Side-chain replacements in a nanobody against a bacterial A/B barrel protein

A proline on one of the target's helices lies among three side chains of the starting nanobody, with glutamates nearby and arginines farther along the site. The target is a bacterial stress-response A/B barrel domain-containing protein. All structures and binding effects described here are computed, and none has been measured.

Target sequence: MIKHIVLFKLADEAEGNSKTTNAAIIRQRLESLKELIPEIRKMEVLINHADAPAGNYDIMLDSEFCNLEDLEVYISHPEHQKVAAFIGKVRSERAAIDYEF

Starting nanobody: EVQLVESGGGVVQPGGSLRLSCAASGFTDRTGPMYWYRQAAGIERELIAYIHYDGRAHYVDSVKGRFTISRDNSENTMYLQMNSLRAEDTGLYYCARQEKNEDSDDPEGNYIMHWGQGTLVTVSS

Modelled complex:
């Protein structure tokens, strides 16, 4: 199994929305991909606590795949690419780790 | 260069069947998934099915049980068998395939979506 964890830091405002609104949009769109992309074995989006330090990342994607090939199918999937394009317009930073478990 | 050419569209009565084909050529990596999309007038293209190189297939609910996707890897060709056609299946049917942008340093990779020209399916009495 492969764990795919991604952290995003969001712009304070982007695409006409607040950071909080964009985080909710990202969560909804990412979690909806489970219905379209069966290769996704787990998809959970977690939001930084409102009282946590402002320097923390704002949102975390916690996802699982059978193997790196299925992760690549997810990454390249046209429906994921639409969501990734939106995220690219509203994020300022990205960090990721992929590990076998 | 890369090409995707759809064929098999036409006019059919409700309840009828059509078989669409998509011939792919020019792709360096021939092992990626292939996708069928459709577009009704005034609507964005929607994913309807896709198929892995090993033949694993996935369908959206609106076509599941009526449509069957398949591929012939030796001919680099994908098919869509459409049965029990309905008026709402009317639209322009596209095949699609991703090509990875070489040497991208984006951790998610950059992908170029290639589309065919589309083949028109009209379901009407």
């Amino acid at each position: 199994m492969i764990k795919h964890i991604v952290l995003f830091k969001l712009a304070d405002e982007a695409e006409g929305n607040s950071k909080t609104t964009n985080a909710a949009i990202i969560r909804q769109r990412l979690e909806s991909l489970k219905e379209l992309i069966p290769e996704i074995r787990k998809m959970e989006v977690l939001i930084n606590h409102a009282d946590a330090p402002a320097g923390n990342y704002d949102i975390m994607l916690d996802s699982e795949f059978c193997n790196l090939e299925d992760l690549e199918v997810y990454i390249s999937h046209p429906e994921h690419q639409k969501v990734a394009a939106f995220i690219g317009k509203v994020r300022s930073e990205r960090a990721a780790i992929d590990y076998e478990f | 260069e890369v090409q995707l050419v759809e064929s098999g569209g036409g006019v059919v009565q409700p309840g009828g069947s059509l078989r669409l084909s998509c011939a792919a050529s020019g792709f360096t990596d021939r092992t990626g998934p292939m996708y069928w999309y459709r577009q009704a007038a005034g609507i964005e293209r929607e994913l309807i099915a896709y198929i892995h190189y090993d033949g694993r297939a996935h369908y959206v609910d609106s076509v599941k049980g009526r449509f069957t996707i398949s591929r012939d890897n030796s001919e680099n060709t994908m098919y869509l068998q459409m049965n029990s056609l309905r008026a709402e299946d009317t639209g322009l049917y596209y095949c699609a395939r991703q090509e990875k942008n070489e040497d991208s340093d984006d951790p998610e990779g950059n992908y170029i979506m290639h589309w065919g020209q589309g083949t028109l399916v009209t379901v009407s009495s």

Numbering runs sequentially along each chain and follows no antibody scheme. Each step makes replacements in the parent sequence, meaning the best design up to that point, and is compared with it.

1. How does predicted binding shift, if at all, with H58K/E108Q? It shifts downward, and the parent sequence stays. The binder's His58, in CDR2, rests on target Pro38, while its Glu108, in CDR3, forms a salt bridge with target Arg94. Neutral glutamine cannot supply that charge pairing, a plausible cost. However, the variant cannot be placed reliably on the target, and either replacement could be responsible.

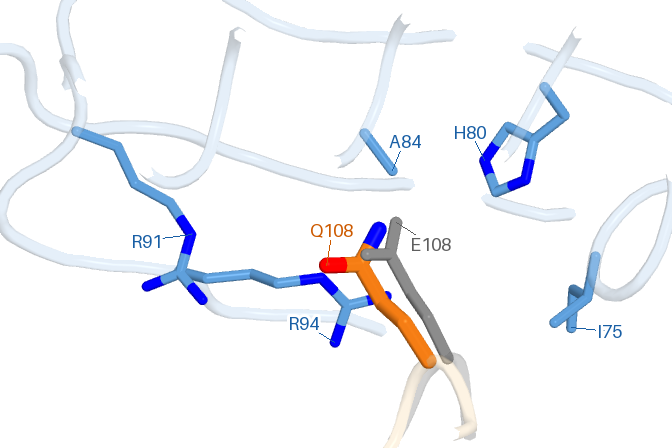
E108Q is shown with the old side chain in gray, the new one in orange, and target residues including His80, Arg91 and Arg94 in blue. These views use one predicted model apiece and draw its polar contacts as dashes; the text counts only contacts that most of the models share.

2. Does Y50H make the modelled association less stable? Yes, it does, so Tyr50 remains. This CDR2 tyrosine lies against target Pro38 and His77 and hydrogen-bonds to target Glu39. The smaller histidine may fit that surface poorly, but there is no dependable model of its contacts to check.

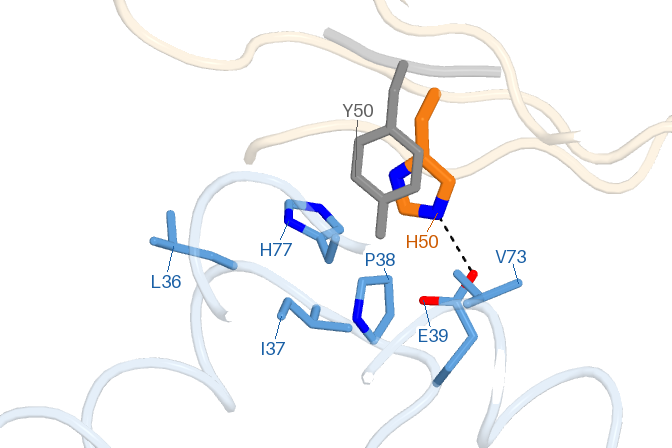
Y50H is shown near target Pro38, Glu39 and His77.

3. Y35F/Y111D: keep or toss, binding-wise? Toss, as predicted binding worsens. Binder Tyr35, in CDR1, leans on target His77 and Pro78. Binder Tyr111, in CDR3, covers target Ile75, Ser76 and Gln81 and hydrogen-bonds to Glu72. Phenylalanine removes only a hydroxyl, whereas aspartate removes a ring and could bring negative charge near that glutamate. The second looks more disruptive, though the variant's placement is too uncertain to tell.

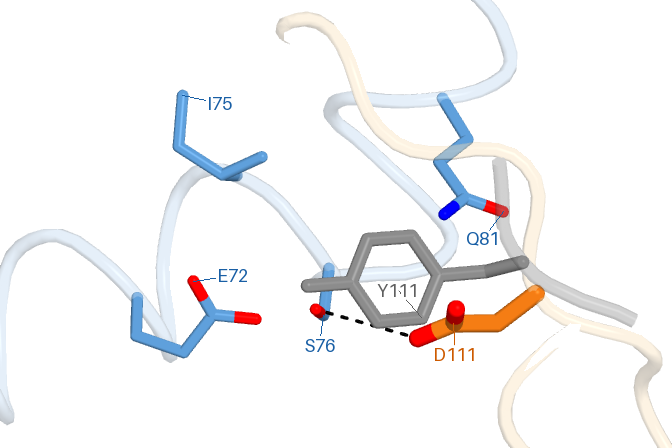
Y111D is shown beside target Glu72, Ile75, Ser76 and Gln81.

4. Is the predicted effect of G109N on affinity positive, negative, or null? Positive, and Asn109 enters the parent sequence. This CDR3 position only grazes the target, at Gln81 as glycine and at Gln81 and Ala85 as asparagine. Elsewhere, binder Asp106 gains a salt bridge to target Arg91, binder Glu108 gains a backbone hydrogen bond to target Gln81, and binder Tyr37 settles against target Glu79, although binder Pro33 leaves target Val73. Replacing a flexible glycine may favor a loop shape that serves its neighbors.

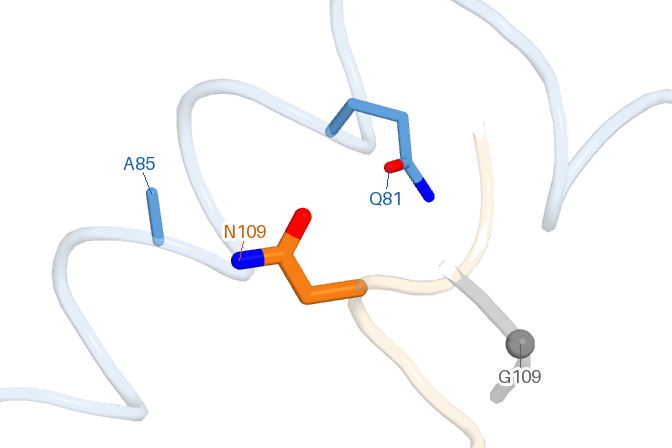
G109N is shown near target Gln81 and Ala85, with the old binder laid onto the new pose.

5. How does H52L stack up against the parent sequence on predicted binding? Ahead of it, so Leu52 is carried forward. The binder's His52, in CDR2, touches target Val73 and Glu39 and hydrogen-bonds to the latter. Leucine keeps only the valine contact, and binder Tyr37 loses its packing against target Glu79. A nonpolar partner for the valine seems to be worth more than the hydrogen bond, perhaps because polar groups must shed water to pair.

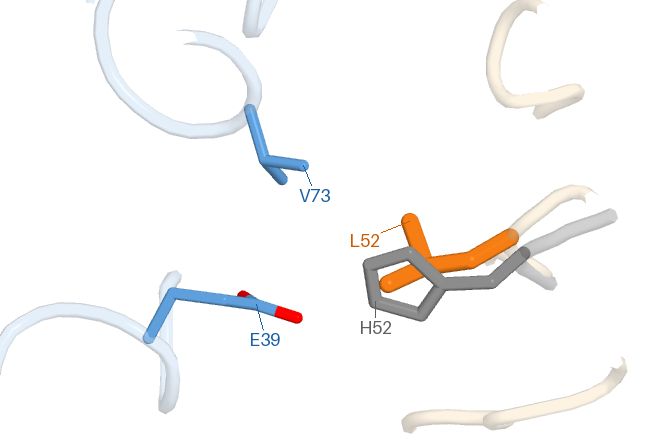
H52L is shown with target Glu39 and Val73.

6. Which way, if either, does Q98V shift computed binding? Upward, and Val98 is kept. Binder Gln98, in CDR3, touches target Pro78 and hydrogen-bonds to the backbone of target Ser76. Valine gives up the bond but stays on the proline, and binder Tyr37 again rests against target Glu79. A compact, branched side chain probably suits the proline ring and has less freedom to lose on binding.

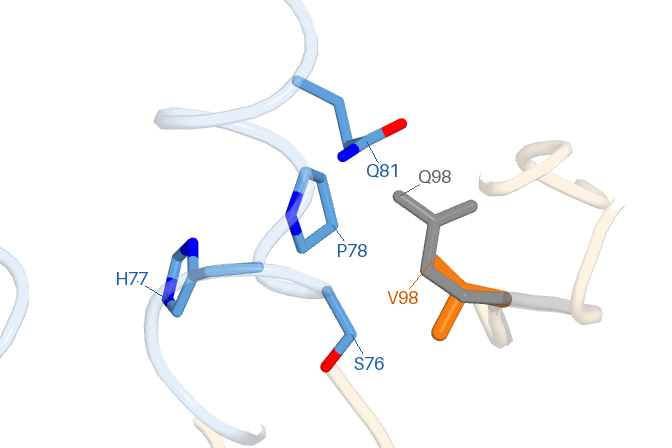
Q98V is shown with target Ser76, His77, Pro78 and Gln81.

7. Does Y50R/M113I make the association less stable? No, it is predicted to become more stable, and both replacements join the parent sequence. Binder Arg50 stays on target Pro38, leaves His77 and turns the hydrogen bond with Glu39 into a salt bridge. Binder Ile113, in CDR3, meets target Pro78 as methionine does. Meanwhile, binder His58 loses its hold on target Glu39, and binder Glu108 loses a hydrogen bond to target His80. The gain could come from the charge pair, the stiffer isoleucine, or both.

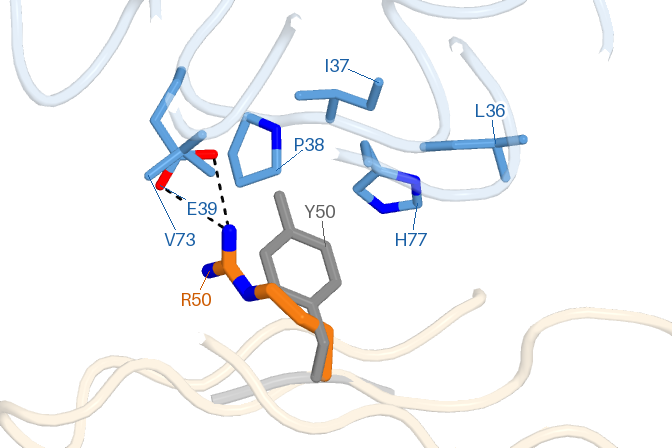
Y50R is shown among target residues including Pro38, Glu39 and His77.

8. N109D: keep or toss? Either, since predicted binding is about the same, and Asn109 stays. In the current parent sequence, this asparagine lies against target Ala84 and Ala85, and aspartate does likewise. Beside these small, uncharged residues, shape appears to matter more than charge.

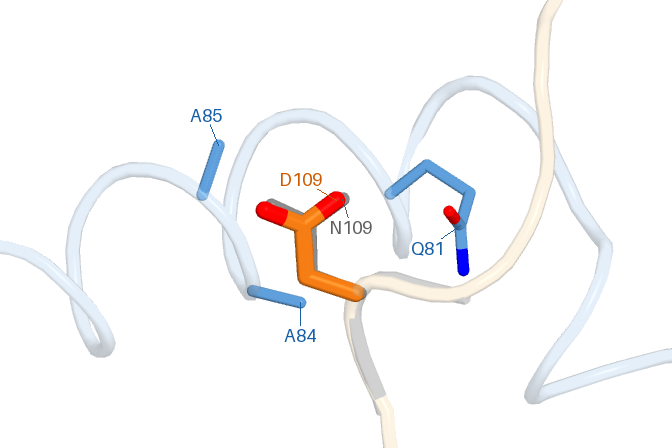
N109D is shown with target Gln81, Ala84 and Ala85.

9. Is the effect of R56K on computed affinity positive, negative, or null? Essentially null, leaving Arg56 in place. This CDR2 arginine forms a salt bridge with target Asp70, while lysine finds no lasting contact. The bridge apparently adds little, as often happens when water competes for both charges.

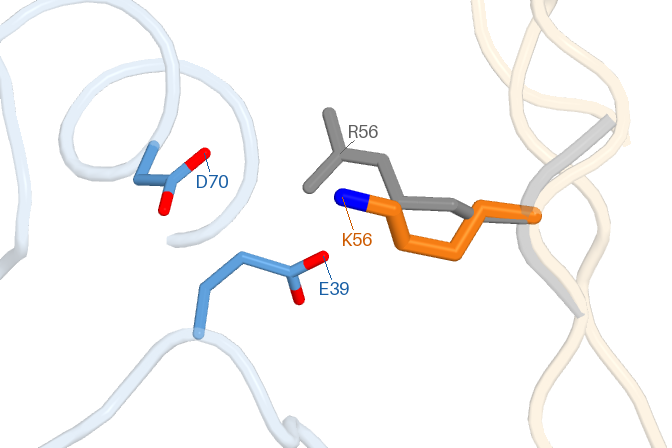
R56K is shown with target Glu39 and Asp70.

10. How does R50T compare with the parent sequence on modelled binding? Roughly level, and Arg50 is retained. Threonine gives up the contact with target Pro38 and the salt bridge to Glu39, and only brushes His77. Binder His58, however, regains its packing and hydrogen bond with target Glu39, which may compensate. The arginine's charge pair therefore looks dispensable, a reason for caution in crediting it for step 7.

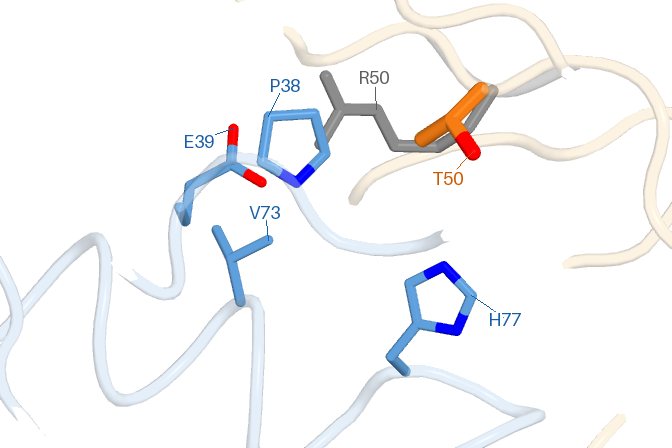
R50T is shown with target Pro38, Glu39, Val73 and His77.

11. Does predicted binding shift with N110Y/Y111K? It shifts downward, and neither replacement is kept. Binder Asn110 makes a backbone hydrogen bond to target Gln81. The new Tyr110 instead takes on much of Tyr111's role, bonding to target Glu72 and covering Ile75, Ser76 and Gln81, while Lys111 scarcely reaches Gln81. Binder Asn109 comes away from target Ala84 and Ala85, suggesting that moving the tyrosine one place disturbs the loop's fit.

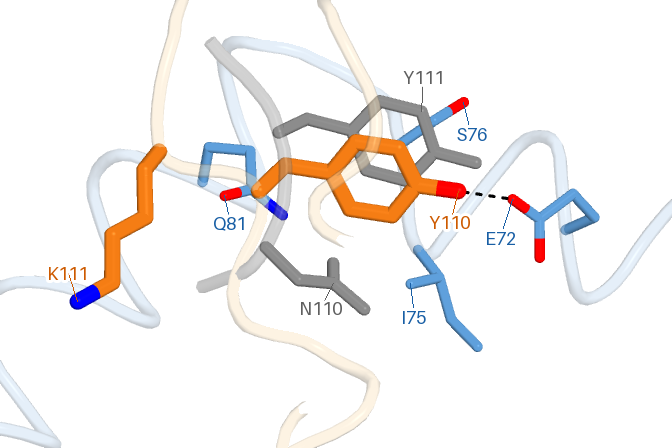
N110Y/Y111K is shown with target Glu72, Ile75, Ser76 and Gln81.

12. Does Y111N destabilize the association? No, predicted stability is about the same, and Tyr111 remains. Asparagine loses the tyrosine's contacts with target Glu72 but still lies against Ser76 and Gln81 and preserves the backbone hydrogen bond to Gln81. Neither the ring nor its hydroxyl seems essential.

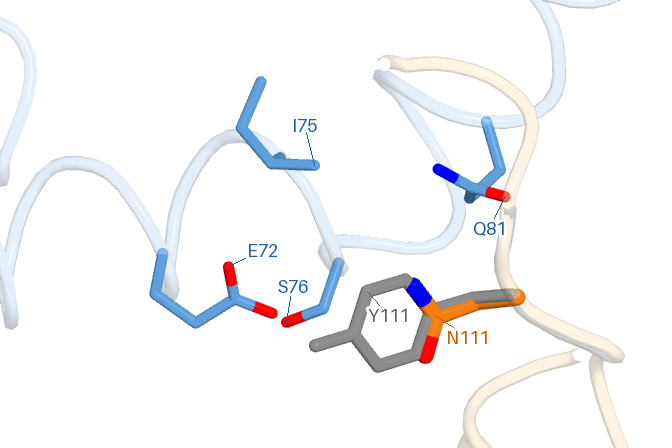
Y111N is shown near target Glu72, Ile75, Ser76 and Gln81.

13. Y111D on its own: keep or toss? Toss, because modelled binding worsens. Aspartate keeps the tyrosine's contacts with target Gln81 and hydrogen-bonds to Ser76, but puts a negative charge close to Glu72. Binder Glu108 also slips off target His80, and new contacts from binder Leu47 to target Glu79 and binder Lys100 to target Glu72 do not make up the difference. Since the similarly sized asparagine is tolerated, repulsion is the likely cause.

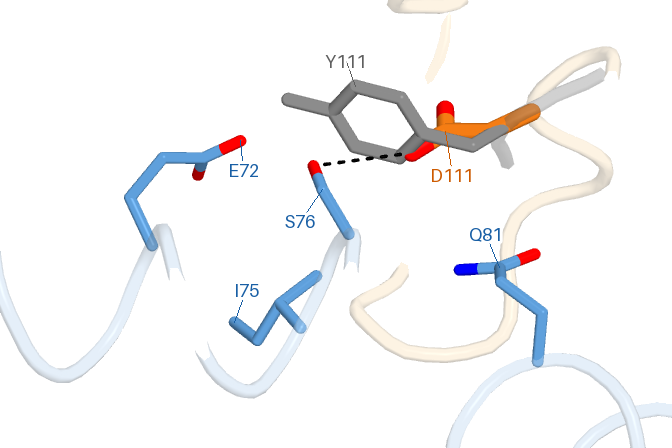
Y111D is shown with target Glu72, Ile75, Ser76 and Gln81.

14. Is R56Y positive, negative, or null for expected affinity? Null, or nearly so, and the parent sequence is unchanged. Tyrosine trades the salt bridge with target Asp70 for glancing contact with Pro38 and Glu39, while binder Glu108 gains a hydrogen bond to target His80. As with lysine, losing the bridge appears to cost little.

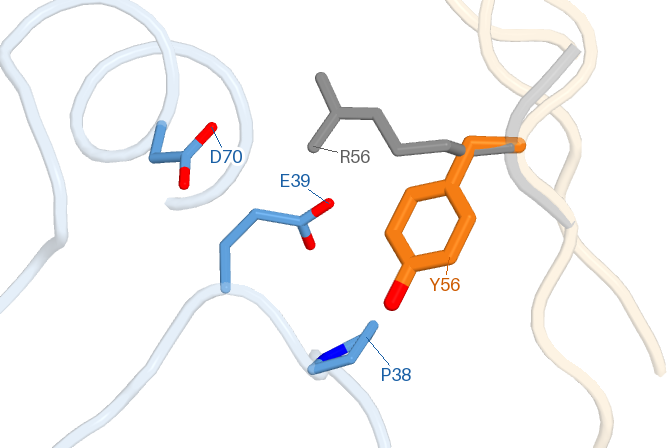
R56Y is shown with target Pro38, Glu39 and Asp70.

15. Where does V98T stand against the parent sequence on predicted binding? About level, so Val98 stays. Threonine shares valine's branched shape and its contacts with target Ser76 and Pro78, and restores the hydrogen bond to the Ser76 backbone. Binder Tyr37, Tyr111 and Ile113 also add packing, with no clear benefit. Taken together, glutamine, valine and threonine suggest that compact shape counts for more here than the bond.

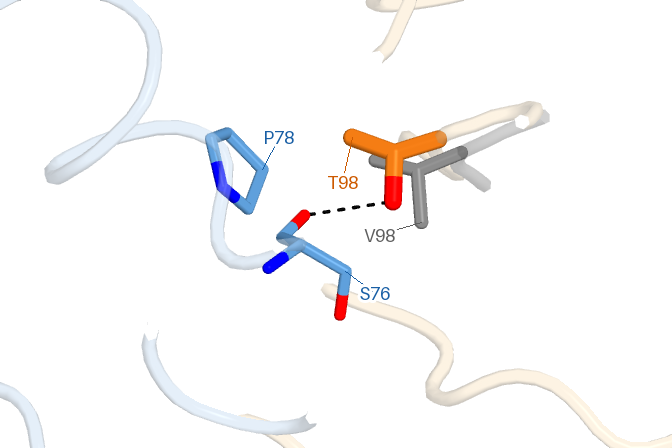
V98T is shown with target Ser76 and Pro78.

16. How does computed binding shift, if at all, with Y35F/E108R? Downward, and the pair is dropped. Binder Phe35 preserves the tyrosine's contacts with target His77 and Pro78. Binder Arg108 abandons the glutamate's contacts with target His80, Gln81 and Arg94 and pairs with target Asp98 instead. Binder Asp106, Pro107 and Asn109 lose target Arg91, Arg94 and Ala84, respectively. Reversing a charge near these arginines probably displaces the loop, though neither replacement is tested alone.

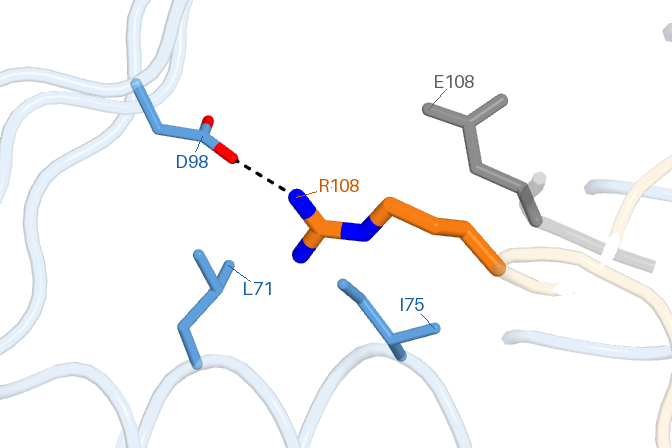
E108R is shown near target Leu71, Ile75 and Asp98, with the old binder laid onto the new pose.

The best design overall is the one from step 7, which carries Y50R/H52L/Q98V/G109N/M113I. It is predicted to bind far better than the starting nanobody, and its interface is modelled with confidence.

Final nanobody: EVQLVESGGGVVQPGGSLRLSCAASGFTDRTGPMYWYRQAAGIERELIARILYDGRAHYVDSVKGRFTISRDNSENTMYLQMNSLRAEDTGLYYCARVEKNEDSDDPENNYIIHWGQGTLVTVSS

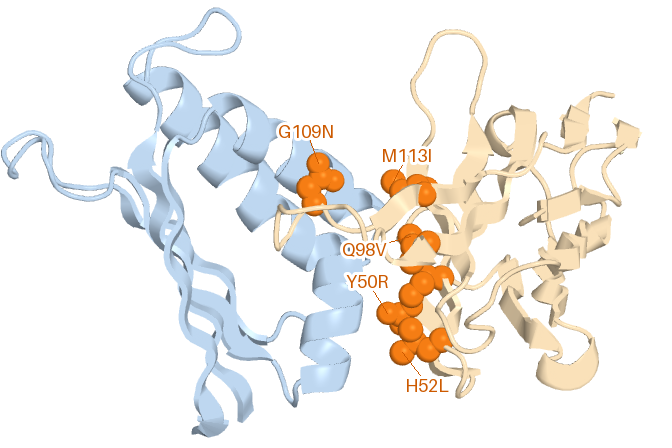
The whole final complex is shown with the target in pale blue, the binder in pale orange, and side chains that differ from the start as orange spheres.

The predictions favor a binder that surrounds target Pro78 with Tyr35, a compact valine or threonine at 98, and a nonpolar residue such as isoleucine at 113. They also favor leucine at 52 against target Val73, while framework Tyr37 supplies a hydrogen bond to target Glu79. In CDR3, the preferred arrangement sets acidic Asp106 and Glu108 opposite target Arg91 and Arg94, asparagine or aspartate in place of glycine at 109, and a neutral tyrosine or asparagine at 111 against target Ser76 and Gln81.

Binder position 56 is permissive, and position 50 accepts arginine or threonine, although histidine fares worse than tyrosine in the starting design. The clearest thing to avoid is negative charge at binder position 111, beside target Glu72. Paired replacements also argue, less directly, against removing or reversing the charge of binder Glu108 or moving the tyrosine from 111 to 110.